Client: The target is an ANTAR domain-containing protein from Nocardia: MTIYTTDDWCMTSDRSHESAVRVADGWTLAWRCSWLPDRLLTRAQALAAMVLAEIVADGGCQHDERLQGRVIASAGELGIPVEQAVFVLSRRRSA

The starting antibody Fv is: VH: EVTLKESGPALVKPTQTLTLTCTFSGFSLSDSQIVVGWIRQPPGKALEWLANIDNKDNKFYNPSLKNRLTISKDTSKNQVVLTMTNMDPVDTATYYCARQEHDAFAVWGQGTMVTVSS VL: DIQMTQSPSSLSASVGDRVTITCLASEDILLYLAWYQQKPGKAPKLLIYAASFLQSGVPSRFSGSGSGTDYTLTISSLQPEDFATYYCQQDVIAPYTFGGGTKVEIK

Predicted complex (target, then binder):
Amino acid sequence: MTIYTTDDWCMTSDRSHESAVRVADGWTLAWRCSWLPDRLLTRAQALAAMVLAEIVADGGCQHDERLQGRVIASAGELGIPVEQAVFVLSRRRSA
Amino acid sequence: EVTLKESGPALVKPTQTLTLTCTFSGFSLSDSQIVVGWIRQPPGKALEWLANIDNKDNKFYNPSLKNRLTISKDTSKNQVVLTMTNMDPVDTATYYCARQEHDAFAVWGQGTMVTVSS
Amino acid sequence: DIQMTQSPSSLSASVGDRVTITCLASEDILLYLAWYQQKPGKAPKLLIYAASFLQSGVPSRFSGSGSGTDYTLTISSLQPEDFATYYCQQDVIAPYTFGGGTKVEIK
């Protein structure tokens, strides 16, 4: 996992072009993620969105039980069905 | 039969630069998805992650130390090198290199003790 | 930074006892948790990765469980060779922080 934060201001990954940024100070719903542009997120939700982005960028979780559990946990944090998250992220990968 | 071994000076004076080398066998840094990292442990204290480098030359540093650390690799020699500037007695520790598997540090070197004193 | 809090800091138990060690993360780490064993003068050894997966060559008396912020390492029947310090680590986001350790002593 290669997710990195800069002063709790943004989250980036070396394996995905998706990112998350903090857009408000002093608010619980203060983050926005590039593949979920219409939602304000908590920090935990932003991290979950970045984890999913990196897993999908690395070729997904088929035949890897540890990754399947992490995908389920991350999608659960976001309140999004796993198949929907994978679908959206897969279409956003650079060809 | 993956192995890693740390090498470097046992004693460093304050303000000097520490250079540590991790030499490994049983894998190549050009192999896909290889990550090698450095972890230290002061005597009687917990483990502290320092830096990672991957097969694509992406470099990750502990933010508390990022201005003091440089990690690099020499694929032809099967080596990873850590440089830490401006050493202080609080940096006295055992320094480990380790290889990741499944995001965890699965294979460790034996460690090298570095003492920083006058 | 994600803080990792281990409890207890030390314990004593008899051979054959069931031992549990707890690791609390300051935020959800999404099953990105590893457990290490370290014997005096030795390098750490990976026991558990991805919260619950046993590393190859590790005895089956070791198990990991948990989710979210709360994780547990269990030794089902303590053996004399299990005298060591145990560390958890989160590996979801840098810096990849370790817990403070739990020292296990055999009575």

Consultant: All structures and binding effects here are computer predictions, not measurements.

Client: Numbering sequentially along each chain, the first trial is light Y32->Q. The tyrosine rests against target M1, V51 and R70.

Consultant: The variant is a much poorer predicted binder. Glutamine hydrogen-bonds to target R70 but leaves V51, and R70 loses its bonds to light L31 and D91. The ring probably both covers the valine and positions the arginine.

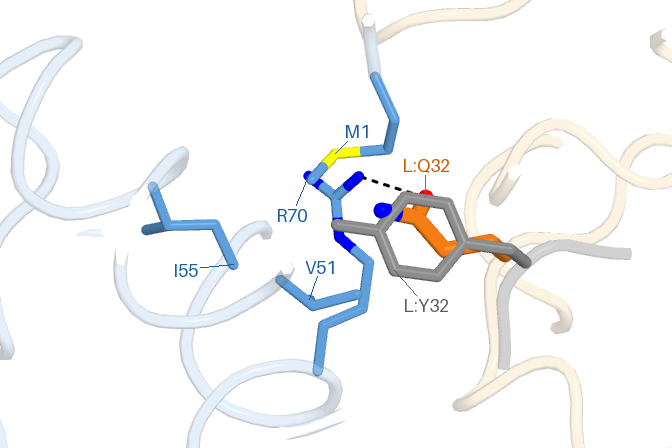
Light Y32->Q near target M1, V51 and R70, with the old side chain gray, the new orange and target residues blue. Each close-up shows one of several predicted models, with close polar atoms joined by dashes; the text goes by what most predictions agree on, which may be fewer bonds.

Client: What about heavy H102->N with light Y96->E? The histidine hydrogen-bonds to target R66, the tyrosine to target M1's backbone.

Consultant: The pair is predicted to be beneficial, making this the incumbent, the design that edits now build on. Heavy N102 still touches target R66, while light E96 only grazes target T2. Heavy D103 gains a salt bridge to target R66, and light V92 a backbone bond to target I3. These may explain the gain, though neither edit can be credited alone.

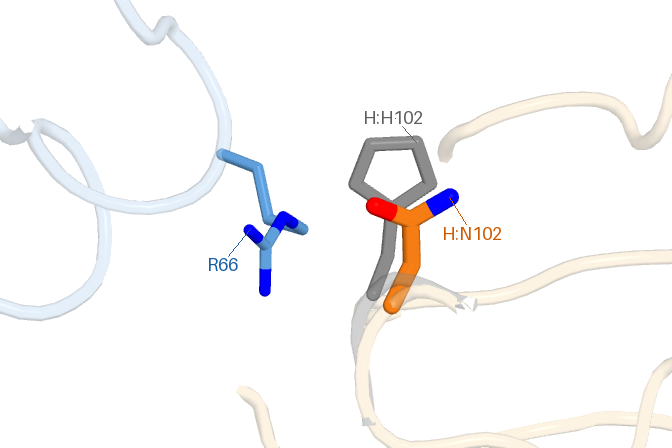
Heavy H102->N beside target R66.

Client: And light L30->N with light Y32->T? The leucine contacts target A48, V51 and A73, the tyrosine V51 and R70.

Consultant: Together they are predicted to be strongly deleterious. No reliable complex emerges, but small polar residues plausibly suit this largely nonpolar helical patch badly.

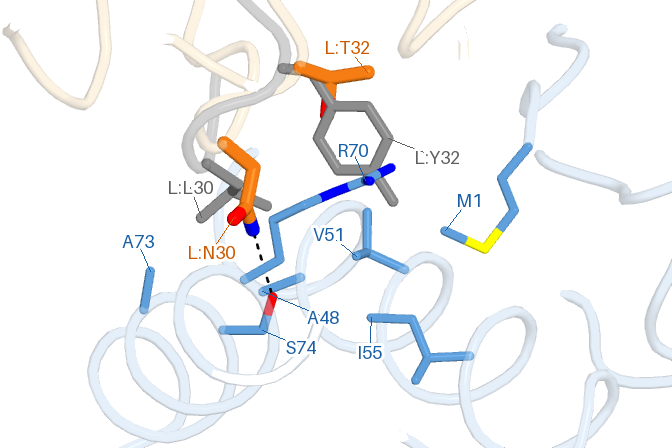
Light L30->N and Y32->T with target A48, V51, R70 and A73.

Client: Next come heavy D103->A and light A94->Y. The aspartate bonds to target M1, R66 and R70; the alanine meets target I3 and Y4.

Consultant: That is a far poorer predicted binder. Light Y94 keeps alanine's contacts and adds target T2, but heavy A103 loses the hydrogen bond and both salt bridges. I suspect the missing charge, though the tyrosine may contribute.

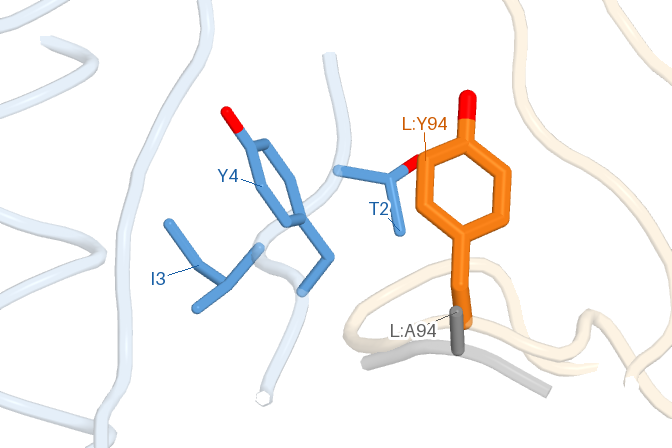
Light A94->Y beside target T2, I3 and Y4.

Client: How about light E27->N with light I93->H? The glutamate pairs with target R43, and the isoleucine lies against target I3 and L47.

Consultant: The predicted effect is strongly deleterious, with no dependable placement. Losing the salt bridge, the hydrophobic contact or both could be responsible.

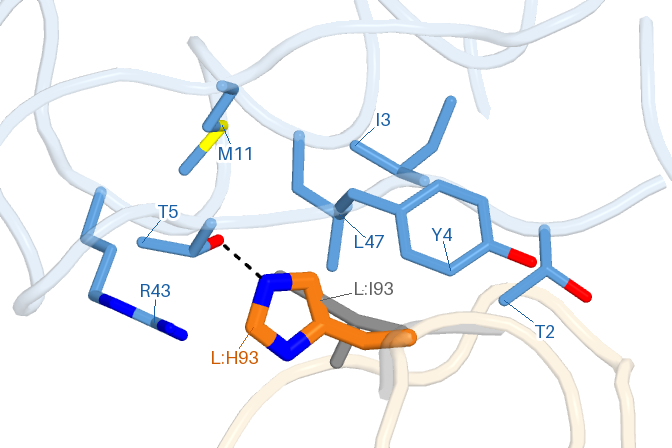
Light I93->H with target I3, R43 and L47.

Client: And light I93->W alone, at that same contact with target I3 and L47?

Consultant: It is a much poorer predicted binder, again without a trustworthy pose. Tryptophan is hydrophobic too, so the site probably selects for size and shape.

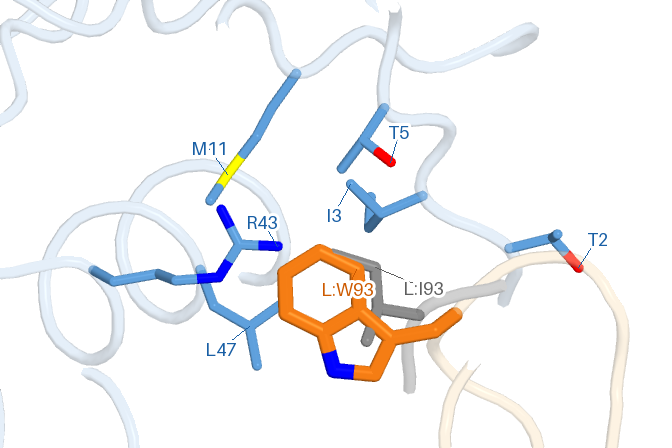
Light I93->W with target I3, T5 and L47.

Client: What of heavy F60->K with light Y32->P? The phenylalanine touches target Y4, the tyrosine target V51 and R70.

Consultant: This combination is predicted to be highly deleterious, and its pose is uncertain. Proline removes the ring and may distort the loop, but lysine's share is unknown.

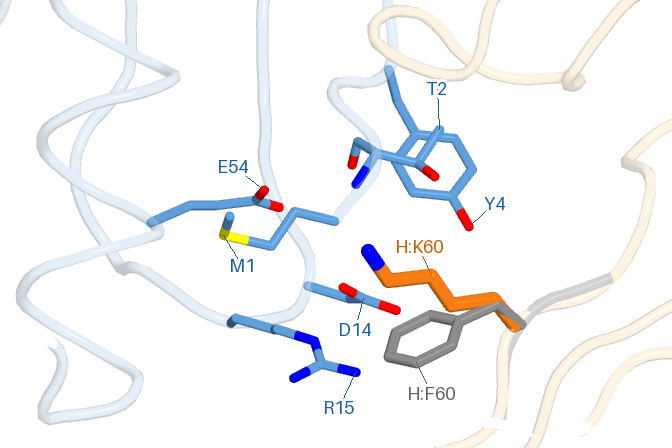
Heavy F60->K near target Y4 and D14, with the old binder overlaid on the new pose.

Client: Then light D91->Y with light E96->N? The aspartate's backbone bonds to target T2, which the glutamate just brushes.

Consultant: The result is a poorer predicted binder. Both new residues hydrogen-bond to target T2, but target R66 loses contact with heavy N102 and its bridge to heavy D103. Removing two negative charges may be unfavorable near the target's arginines.

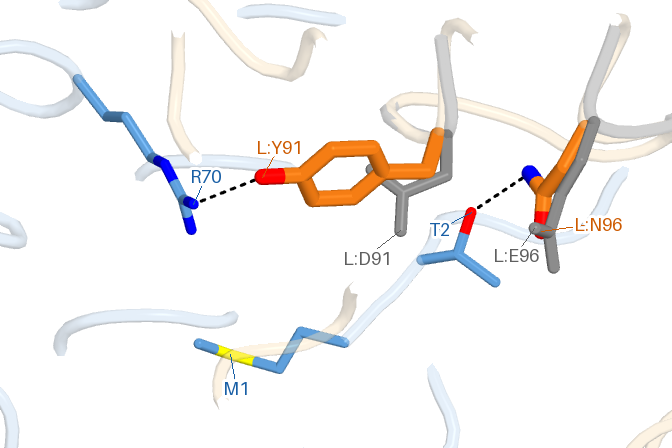
Light D91->Y and E96->N with target M1, T2 and R70.

Client: Light F53 lies against target E65 and R66. What does light F53->W do?

Consultant: It is predicted to be deleterious. Tryptophan keeps both contacts, yet target R66 loses light A50 and its salt bridge to heavy D103. The larger ring may nudge that arginine aside.

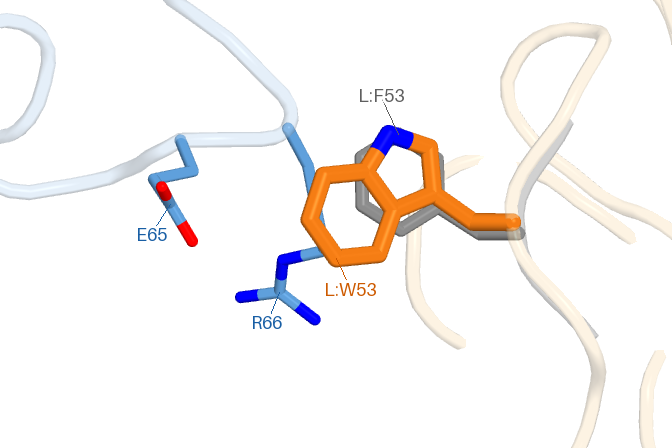
Light F53->W beside target E65 and R66.

Client: And heavy D103->E with light I93->W? The aspartate holds target M1, R66 and R70, the isoleucine target I3 and L47.

Consultant: This is a far poorer predicted binder, with no credible docking. The tryptophan does similar damage alone, so we learn little about the glutamate.

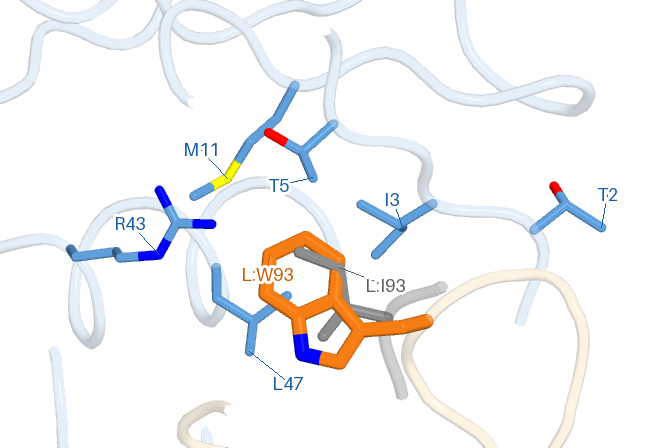
Light I93->W among target I3, M11 and L47.

Client: What about heavy D54->N with light V92->T? The aspartate sits near the like-charged target D14; the valine touches target L47 and pairs backbones with I3.

Consultant: They are predicted to be strongly deleterious. Asparagine gains a hydrogen bond to target D14 and threonine keeps valine's interactions, so the contacts do not explain the result.

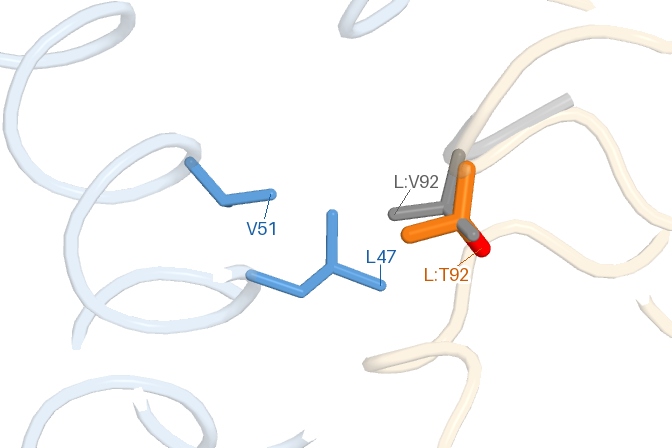
Light V92->T near target L47 and V51.

Client: Next is light F53->N with light V92->Y. The phenylalanine meets target E65 and R66, the valine target I3 and L47.

Consultant: A much poorer predicted binder results, and its placement is unreliable. Lost aromatic contact or crowding by tyrosine could be the cause.

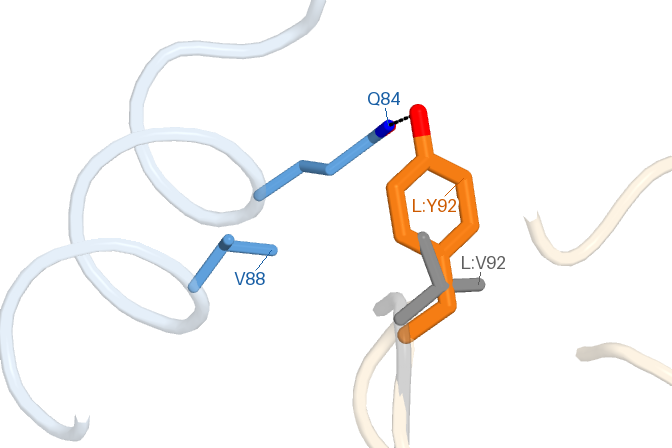
Light V92->Y with target Q84 and V88, the old binder overlaid on the new pose.

Client: And light D28->N with light F53->R? The aspartate lies close to target E77, the phenylalanine against target E65 and R66.

Consultant: The pair is predicted to be deleterious. Asparagine hydrogen-bonds to target E77, and arginine forms a salt bridge with target E65 but gives up R66. The ring's contact there may be worth more than the new polar bonds.

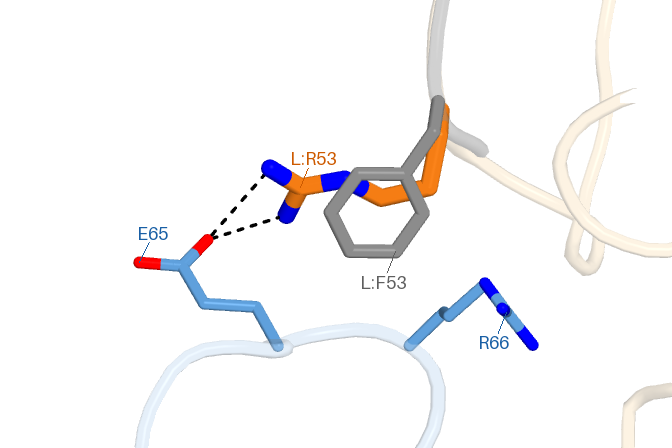
Light F53->R beside target E65 and R66.

Client: How do heavy V35->Q and heavy F60->R fare? The valine has no stable target contact, and the phenylalanine touches target Y4.

Consultant: They give a better predicted binder, which becomes the incumbent. Glutamine skims target T2 and R15, arginine touches T2 and hydrogen-bonds to target M1's backbone, and heavy N58 meets target D14. The added contacts probably help, though the edits' contributions cannot be separated.

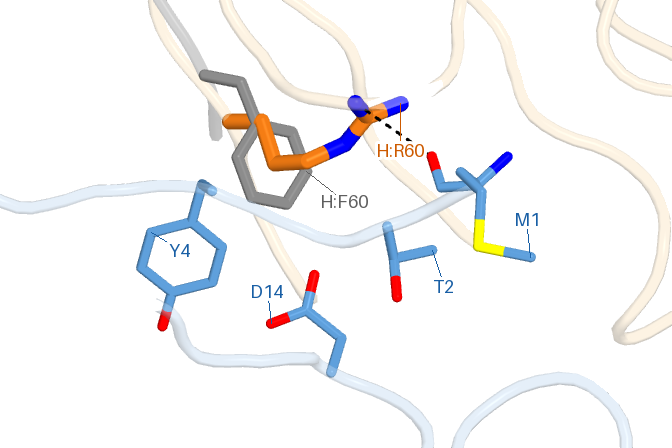
Heavy F60->R with target M1, T2, Y4 and D14.

Client: What about heavy R60->H, replacing that arginine against target M1 and T2?

Consultant: This edit is predicted to be beneficial and joins the incumbent. Histidine lies against target Y4 and hydrogen-bonds to D14. New hydrogen bonds also link heavy Q33, heavy N52 and light D91 to target R15, Y4 and T2, respectively. A compact polar ring seems to let its neighbors settle in.

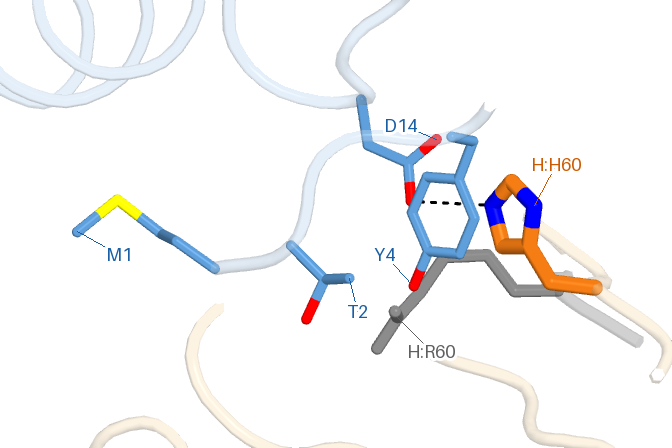
Heavy R60->H with target M1, T2, Y4 and D14.

Client: And light L30->Q, where leucine covers target A48, V51 and A73?

Consultant: It is a poorer predicted binder. Glutamine keeps target A48 and hydrogen-bonds to S74, but leaves V51 and A73. Those bonds apparently do not repay the lost nonpolar contact.

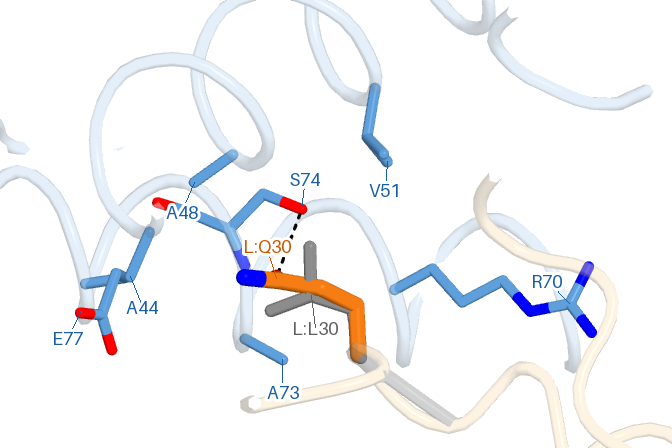
Light L30->Q among target A48, V51, A73 and S74.

Client: Then heavy D103->S with light A94->L? The aspartate bonds to target M1, R66 and R70; the alanine meets target I3 and Y4.

Consultant: Together they are predicted to be deleterious. Leucine keeps alanine's contacts and adds target T2, while serine retains the bond to target M1 but neither salt bridge. Lost charge is again a likely, though unisolated, cause.

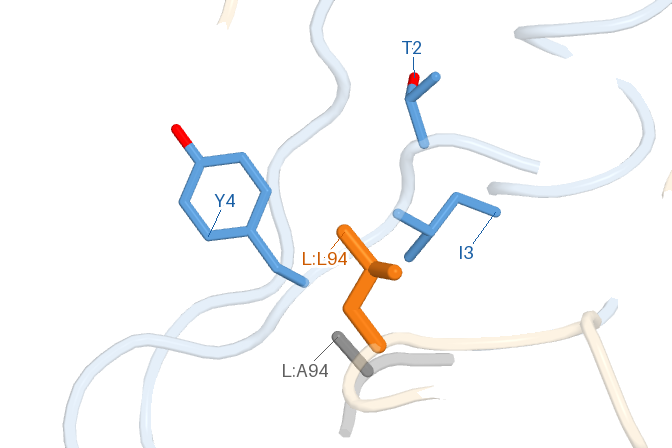
Light A94->L beside target T2, I3 and Y4.

Client: What of heavy H60->F with heavy N102->H? The histidine contacts target Y4 and D14, the asparagine target R66.

Consultant: Restoring these starting residues gives a poorer predicted binder. Both keep their neighbors, but phenylalanine cannot hydrogen-bond to target D14, and heavy Q33 and N52 lose their bonds to target R15 and Y4. That polar network probably matters.

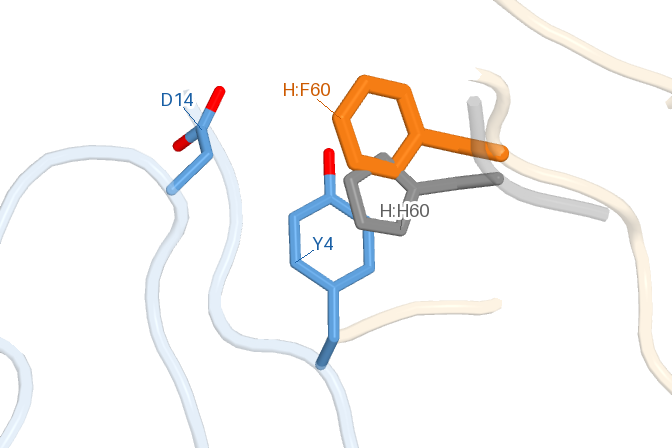
Heavy H60->F beside target Y4 and D14.

Client: Which design ranks highest overall?

Consultant: The incumbent with heavy V35->Q, F60->H and H102->N plus light Y96->E, a far better predicted binder than the start: VH: EVTLKESGPALVKPTQTLTLTCTFSGFSLSDSQIQVGWIRQPPGKALEWLANIDNKDNKHYNPSLKNRLTISKDTSKNQVVLTMTNMDPVDTATYYCARQENDAFAVWGQGTMVTVSS VL: DIQMTQSPSSLSASVGDRVTITCLASEDILLYLAWYQQKPGKAPKLLIYAASFLQSGVPSRFSGSGSGTDYTLTISSLQPEDFATYYCQQDVIAPETFGGGTKVEIK

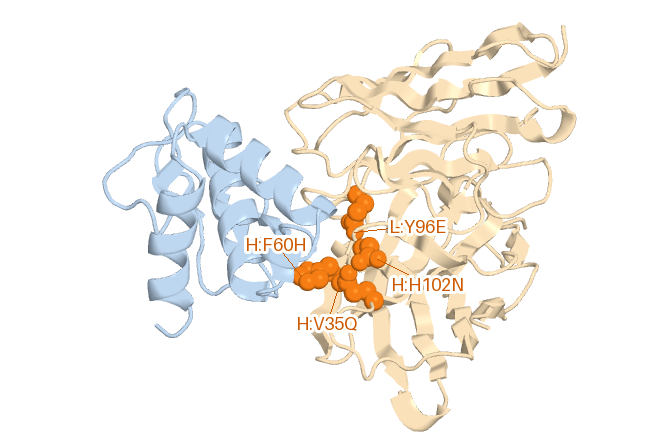
The final complex, with the target pale blue, the binder pale orange and side chains that differ from the start as orange spheres.

Client: So what does this target want from a binder?

Consultant: The predictions favor nonpolar cover for its helices: leucine at light 30, tyrosine at light 32 over target V51, and isoleucine at light 93 against target I3 and L47. Light V92 and A94 pair backbones with target I3. Around target R66 and R70, they favor an acidic heavy D103, with phenylalanine at light 53 beside R66. Near target Y4 and D14, they prefer a small hydrogen-bonding ring, histidine, at heavy 60. Support for heavy Q35, N102 and D103 and light E96 comes only from paired edits.

They argue against tryptophan at light 53 or 93, polar replacements for light L30 or the light Y32 ring, and removing the charge at heavy 103. Here, a new hydrogen bond or salt bridge seldom appears to make up for lost nonpolar contact on the helices.